Interviewer: The target is the WYL domain-containing protein from Conexibacter sp. W3-3-2: MRAISERALRNFLAGDGGNLRADLAPSARVSLPSVALRLDRVLSVRWSERGRAVMATVVASDRHGASLTLGYELGVEQRGRWFVAGIHNDPAAG

The starting binder is a nanobody, numbered sequentially: QVQLQESGGGLVQPGGSLRLSCAASGTPGGLKNVGWYRQAPGKERELVASIYSNDSEIYAESVEGRFTISRDNVKNTLYLQMNSLKPEDTAMYYCRDNRSGSWGQGTQVTVSS

Here is the predicted structure of the unmutated complex.
Amino acid sequence: MRAISERALRNFLAGDGGNLRADLAPSARVSLPSVALRLDRVLSVRWSERGRAVMATVVASDRHGASLTLGYELGVEQRGRWFVAGIHNDPAAG
Amino acid sequence: QVQLQESGGGLVQPGGSLRLSCAASGTPGGLKNVGWYRQAPGKERELVASIYSNDSEIYAESVEGRFTISRDNVKNTLYLQMNSLKPEDTAMYYCRDNRSGSWGQGTQVTVSS
């Protein structure tokens, strides 16, 4: 779970839809951020209380090296392996 | 081998809607990994939306909630429904077959009062 969350968020933050697609579940819908960020570190990955999503807190940097702590909710589903069904920023999770 | 032809562009007022079409040929097995891109004068071509063989969709954040990509594999046609258009959406819109790298010739969308 941690490995796919990290990979998906790295591609999502970088605006790399081509690589992100390999992790997307059928009919998933994701909007890429307008400003690319580099994933520097994953601080935590945990299941949501209902177990249908993964809550991730990460450190990312912009092109100037400014560092941000960001929270994400990843909808996930299992089809032989785990796939991402959605990615949503959660500013309160930060 | 892959041939793509866009249509449906035009002049529209802010807040208006357009539906773009991309007729495809030479795509064995249908439209699988295809998308819409746009290029405004003086800017680089940018992704607008892509749709993949498993029906997953990726959008640019700037069009989220306003644009919808879809395809019809019977007609071999890719669509872009564009709602709540803004002057910033003014650009030449291209469809692309992402597997072959083939581009259409583009259709102009102009959003102006």

Designer: Every structure and binding outcome here is computed, not measured.

Interviewer: Is Y59H in the binder good or bad for binding?

Designer: Good, by prediction, so it becomes the baseline. Like tyrosine, this CDR2 histidine pairs its backbone with target V30 and L32. It adds a hydrogen bond to V30's backbone and rests against target S31, while binder I58 gains contact with target R21. The smaller ring may fit more comfortably.

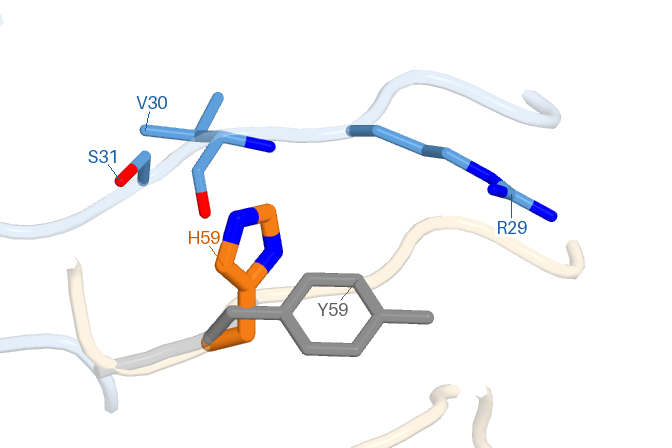
Y59H, with the old side chain gray, the new one orange, and target R29, V30 and S31 blue. Here and below, any dashes link polar atoms that lie close in one sampled model; only those that persist from model to model count as bonds in the text.

Interviewer: S56T: keep or toss?

Designer: Toss; predicted binding worsens sharply. The CDR2 serine nestles against target L24 and A28, and with threonine no reliable complex emerges. There may be no room for an extra methyl group.

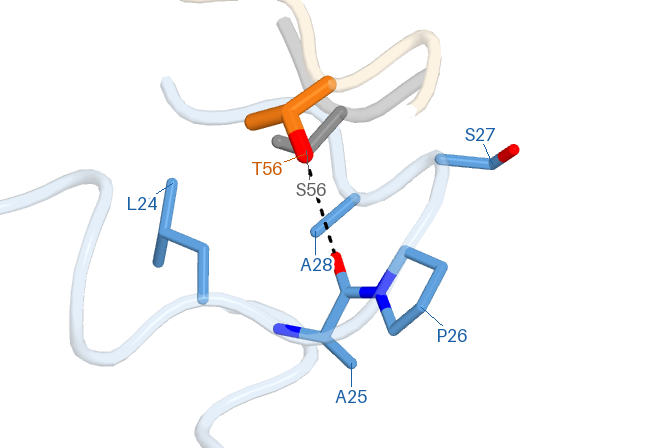
S56T beside target L24 through A28.

Interviewer: Is E57M an upgrade over the baseline?

Designer: No, it's a large predicted downgrade. Methionine preserves this CDR2 position's backbone bonds to target A28 and V30 and still lies against target R29, but cannot form glutamate's salt bridge with it. Binder I58 and H59 also lose contacts. The charge probably matters.

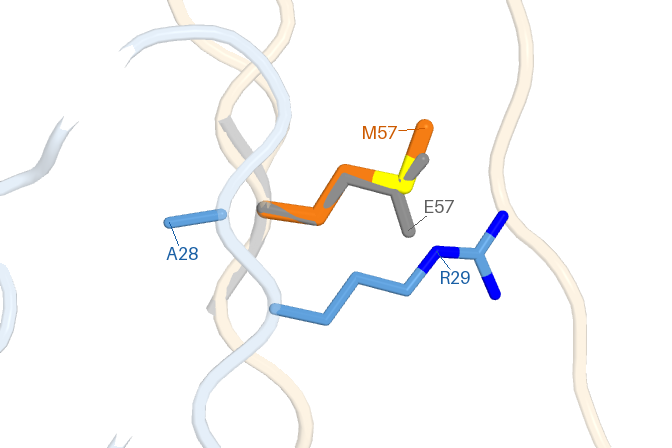
E57M with target A28 and R29.

Interviewer: What would you expect Y52H to do to binding strength?

Designer: Probably nothing, so the baseline stands. Either ring at this CDR2 position leans on target R21.

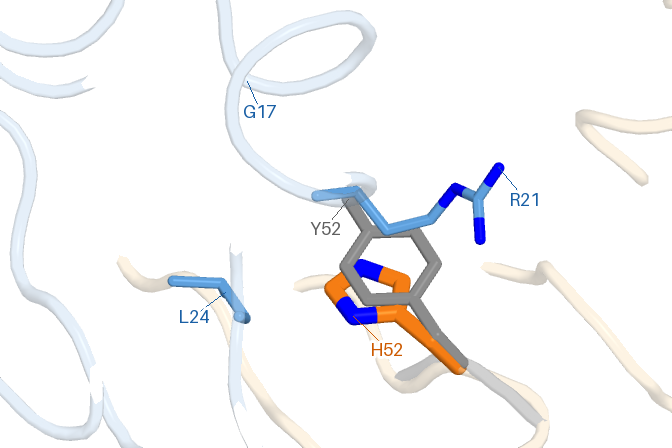
Y52H with target G17, R21 and L24.

Interviewer: Is S56N+E57R worth synthesizing for tighter binding?

Designer: No, it's predicted to bind far worse, and it has no dependable placement. Arginine would put a positive charge where glutamate pairs with target R29, and asparagine may crowd serine's spot. Either could be responsible.

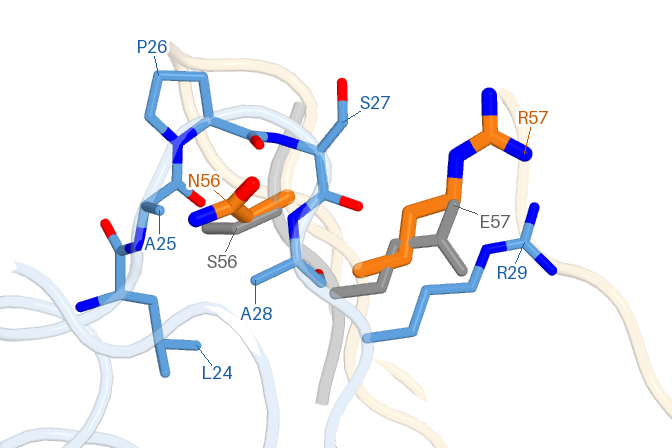
S56N+E57R laid onto the baseline's pose, with target L24 through R29.

Interviewer: Imagine the baseline with only N54Q+I58L changed. How would affinity compare?

Designer: Much lower, by prediction, with the binding geometry uncertain. In the baseline's CDR2, N54 hydrogen-bonds to target L24's backbone, and I58 sits among target G17, L20, R21, L24 and L32. A longer amide or different branching could spoil those fits, but this variant can't separate them.

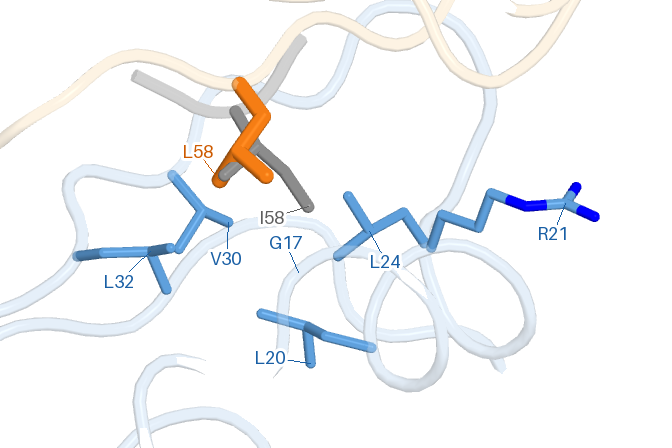
I58L laid onto the baseline's pose, with target L20, L24 and L32.

Interviewer: Good or bad for binding: R99D?

Designer: Good in the predictions, and it joins Y59H in the baseline. The CDR3 arginine has no consistent target contact. Aspartate only grazes target R21, but binder N33 now touches and hydrogen-bonds to that residue. Replacing a positive charge with a negative one plausibly makes the area more welcoming to the target's arginine.

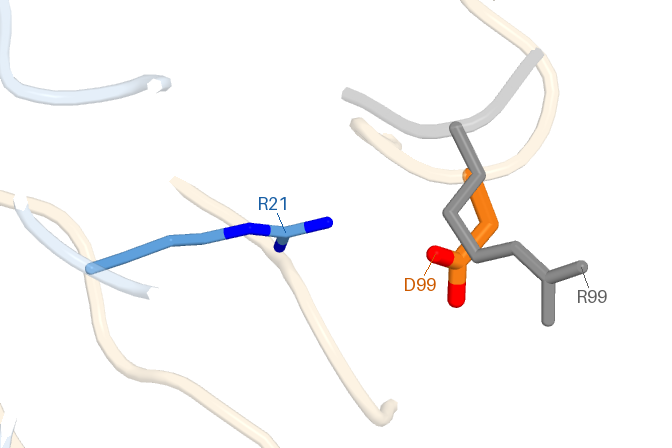
R99D with target R21.

Interviewer: Would you keep or toss E57D?

Designer: Toss; computed binding is far worse. The backbone bonds and salt bridge to target R29 survive, and binder Y52 and H59 gain contacts, but binder I58 loses target L20, R21 and L24. The shorter acid may hold its partner at the expense of neighboring packing.

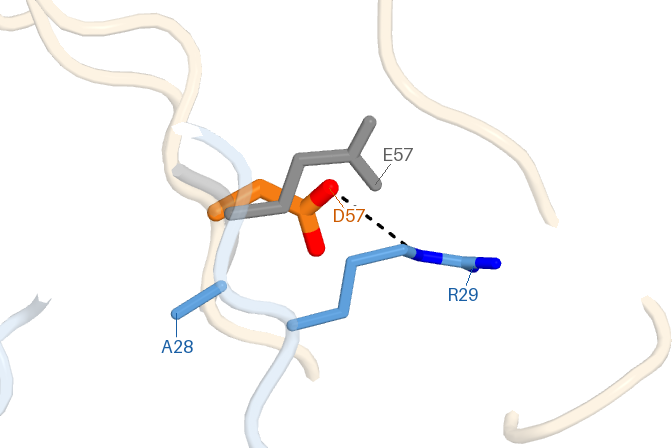
E57D with target A28 and R29.

Interviewer: Is N54D an upgrade?

Designer: No, a steep predicted downgrade. Contacts with target P26 and S27 remain, but the hydrogen bond to target L24's backbone disappears, and binder N33 and S56 lose some packing. A likely reason is that asparagine can donate a hydrogen bond to a carbonyl, while charged aspartate cannot.

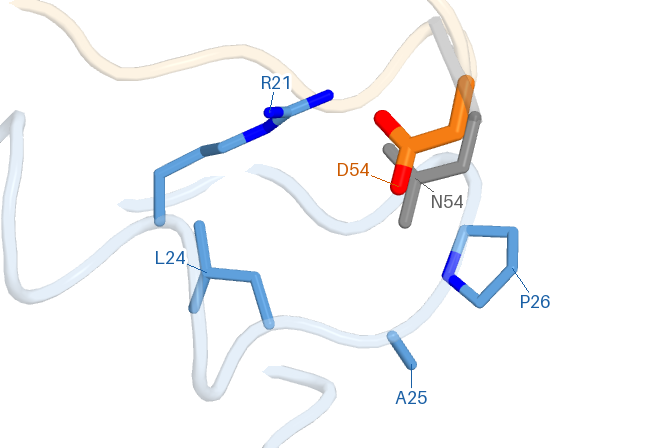
N54D with target L24, A25 and P26.

Interviewer: What should Y52H+N98D do to binding, if anything?

Designer: I'd expect it to strengthen binding, and both mutations enter the baseline. Binder H52 keeps tyrosine's contact with target R21. In CDR3, where N98 has no steady partner, D98 forms a salt bridge to that arginine, as does D99, though binder N33 loses its hydrogen bond. Since Y52H alone looks neutral on an earlier baseline, the acid is the likelier cause, but the two may cooperate.

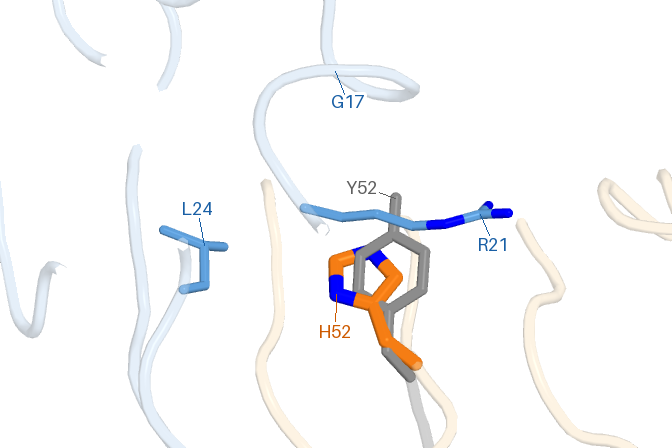
Y52H with target G17, R21 and L24.

Interviewer: If I want tighter binding, is I58F worth making?

Designer: No, it's expected to bind far worse, and no convincing complex appears. Isoleucine fits a largely hydrophobic patch around target L20, L24 and L32, where a rigid ring is probably too bulky.

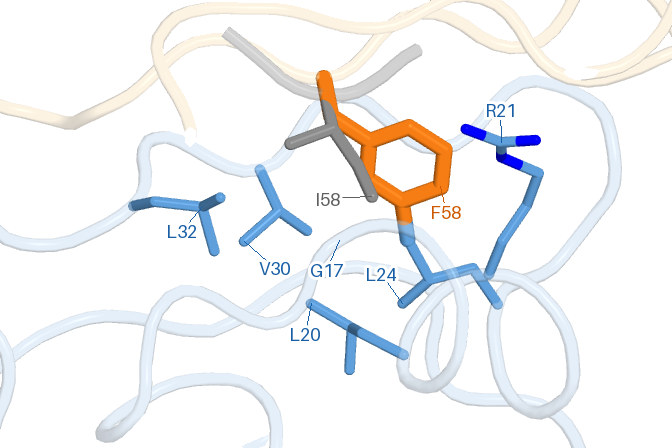
I58F with target L20, L24 and L32.

Interviewer: Suppose the only change is S56W. How does affinity compare?

Designer: Predicted affinity is far lower, and the binder can't be placed reliably. As with threonine, this suggests that serine's niche by target L24 and A28 is cramped.

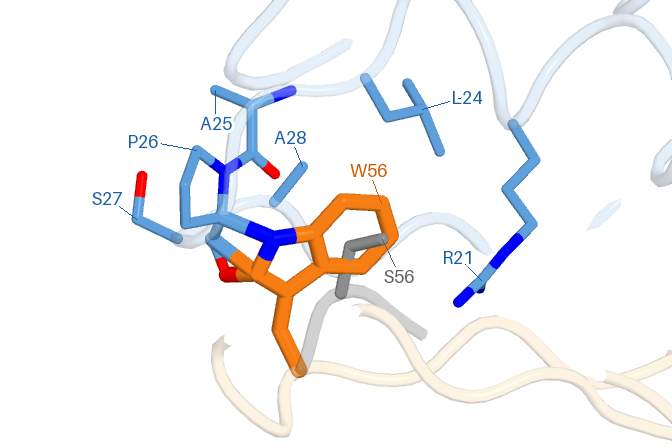
S56W with target R21 and L24 through A28.

Interviewer: Is N33W good or bad for binding?

Designer: Very bad, by prediction. This CDR1 asparagine touches target R21, and tryptophan reaches target L24 too. However, binder H52 loses its contact with that arginine, and binder N54 and S56 lose theirs with the leucine. The big ring seems to displace its neighbors, outweighing the contacts gained.

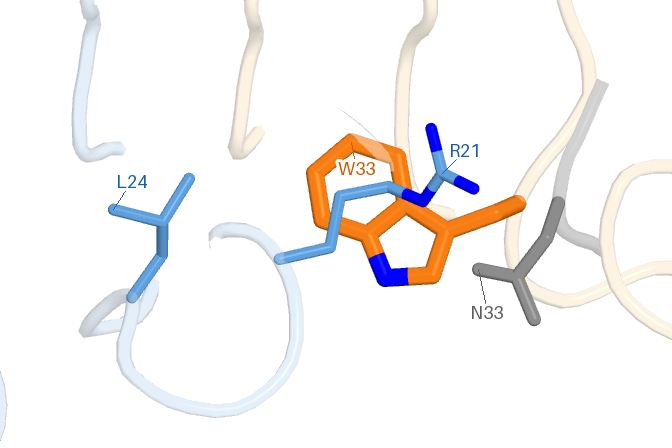
N33W with target R21 and L24.

Interviewer: S56R+I58P: keep or toss?

Designer: Toss; modelled binding falls steeply, with no trustworthy arrangement. Arginine may overfill serine's niche, while proline removes isoleucine's hydrophobic reach and could distort the segment paired with the target's backbone. Their separate effects are unknown.

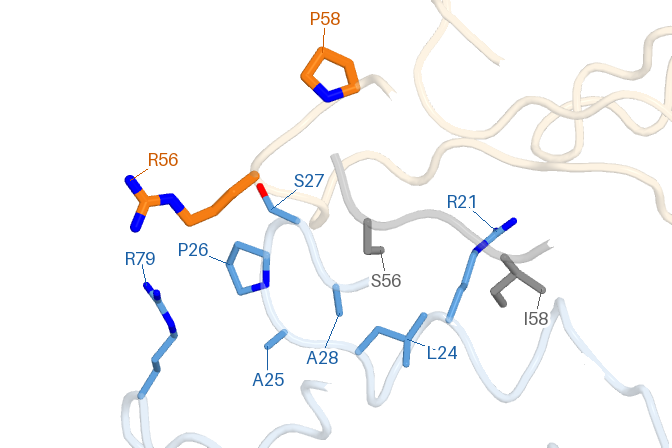
S56R+I58P laid onto the baseline's pose, with target R21, L24 through A28, and R79.

Interviewer: Would E57K be an upgrade?

Designer: No, it's a major predicted downgrade, leaving the binding mode unresolved. Lysine presumably turns glutamate's attraction to target R29 into repulsion.

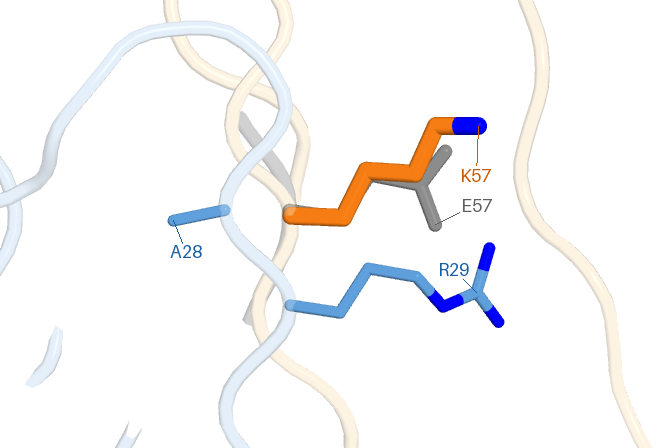
E57K with target A28 and R29.

Interviewer: What effect on binding do you expect from N33A?

Designer: I expect it to weaken binding greatly. Alanine still touches target R21, but binder D99 loses its salt bridge there. Asparagine may help arrange the polar groups around that arginine.

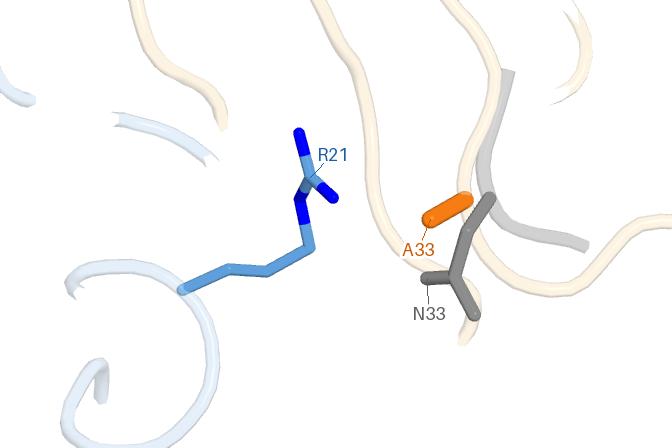
N33A with target R21.

Interviewer: Does N33D+N54Y merit synthesis as a tighter binder?

Designer: No, its predicted binding is far worse. Binder D33 gains a salt bridge to target R21 as binder D99 loses one. Binder Y54 keeps target P26 and S27 but lacks the hydrogen bond to target L24. That echoes N54D, though either mutation could contribute.

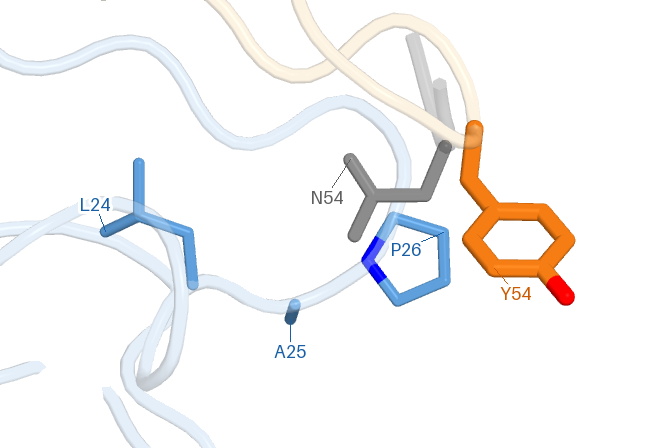
N54Y with target L24, A25 and P26.

Interviewer: Imagine E57D alone on the present baseline. How would affinity compare?

Designer: Much lower again in the predictions. Aspartate retains the bridge to target R29, and binder H59 gains contact with target S31, but binder D99 loses its bridge to target R21. The shorter side chain may shift the binder, although the contacts don't establish how.

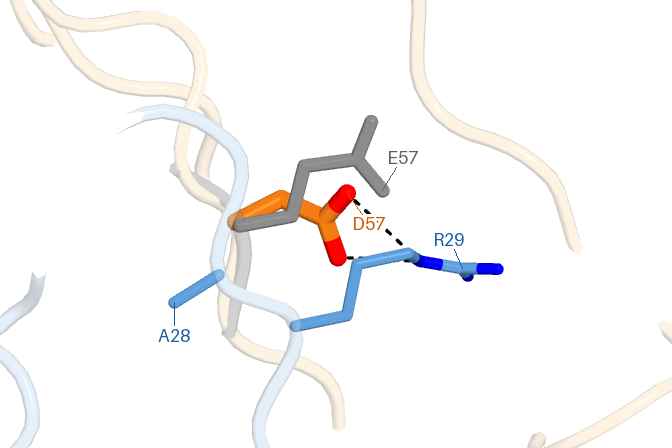
E57D with target A28 and R29.

Interviewer: Good or bad for binding: H59E?

Designer: Neither, as predicted, so histidine stays. Glutamate keeps the backbone bonds to target V30 and L32. It touches and hydrogen-bonds to target S31 while binder E64 loses its own bond there, possibly an even trade.

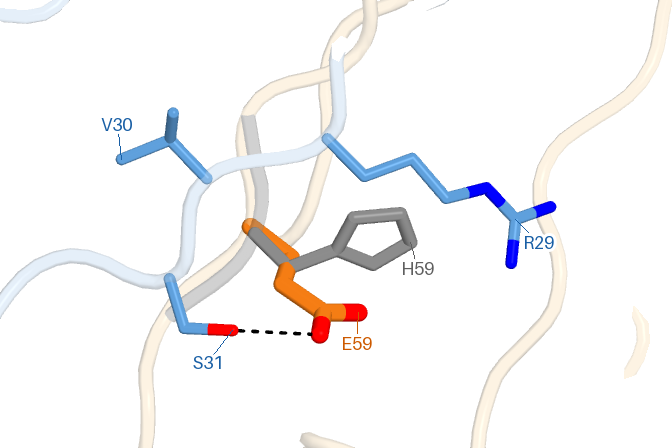
H59E with target R29, V30 and S31.

Interviewer: Which design comes out best overall?

Designer: Y52H+Y59H+N98D+R99D, predicted to bind far better than the start, with a confidently modelled interface: QVQLQESGGGLVQPGGSLRLSCAASGTPGGLKNVGWYRQAPGKERELVASIHSNDSEIHAESVEGRFTISRDNVKNTLYLQMNSLKPEDTAMYYCRDDDSGSWGQGTQVTVSS

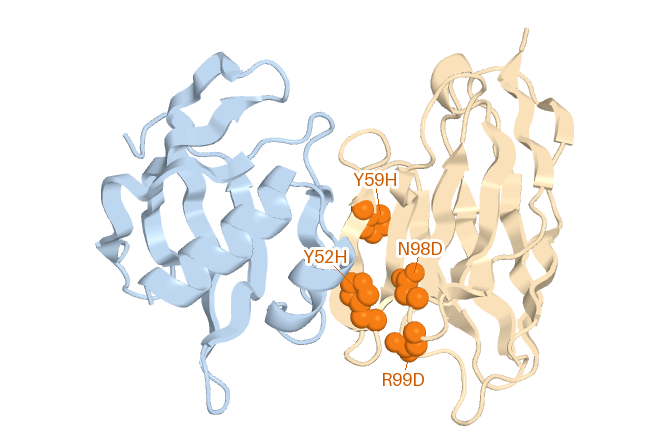
The whole final complex, with the target pale blue, the binder pale orange and the mutated side chains as orange spheres.

Interviewer: What does this target want from a binder?

Designer: The predictions favor backbone pairing from binder positions 54, 57, 59 and 61 along target S27 to L32, supported by closely fitting side chains. These are asparagine at 54 to donate a hydrogen bond, a small serine at 56, glutamate at 57 for both charge and reach toward target R29, and isoleucine at 58 against the target's leucines.

Around target R21, they favor acids at binder 98 and 99, with asparagine at 33. There is some latitude at binder 52, where tyrosine or histidine serves, and at 59, where histidine or glutamate does.

They argue against added bulk at binder 33, 56 or 58, trimming 33 to alanine, losing the hydrogen bond from 54, and shortening, neutralizing or reversing the acid at 57.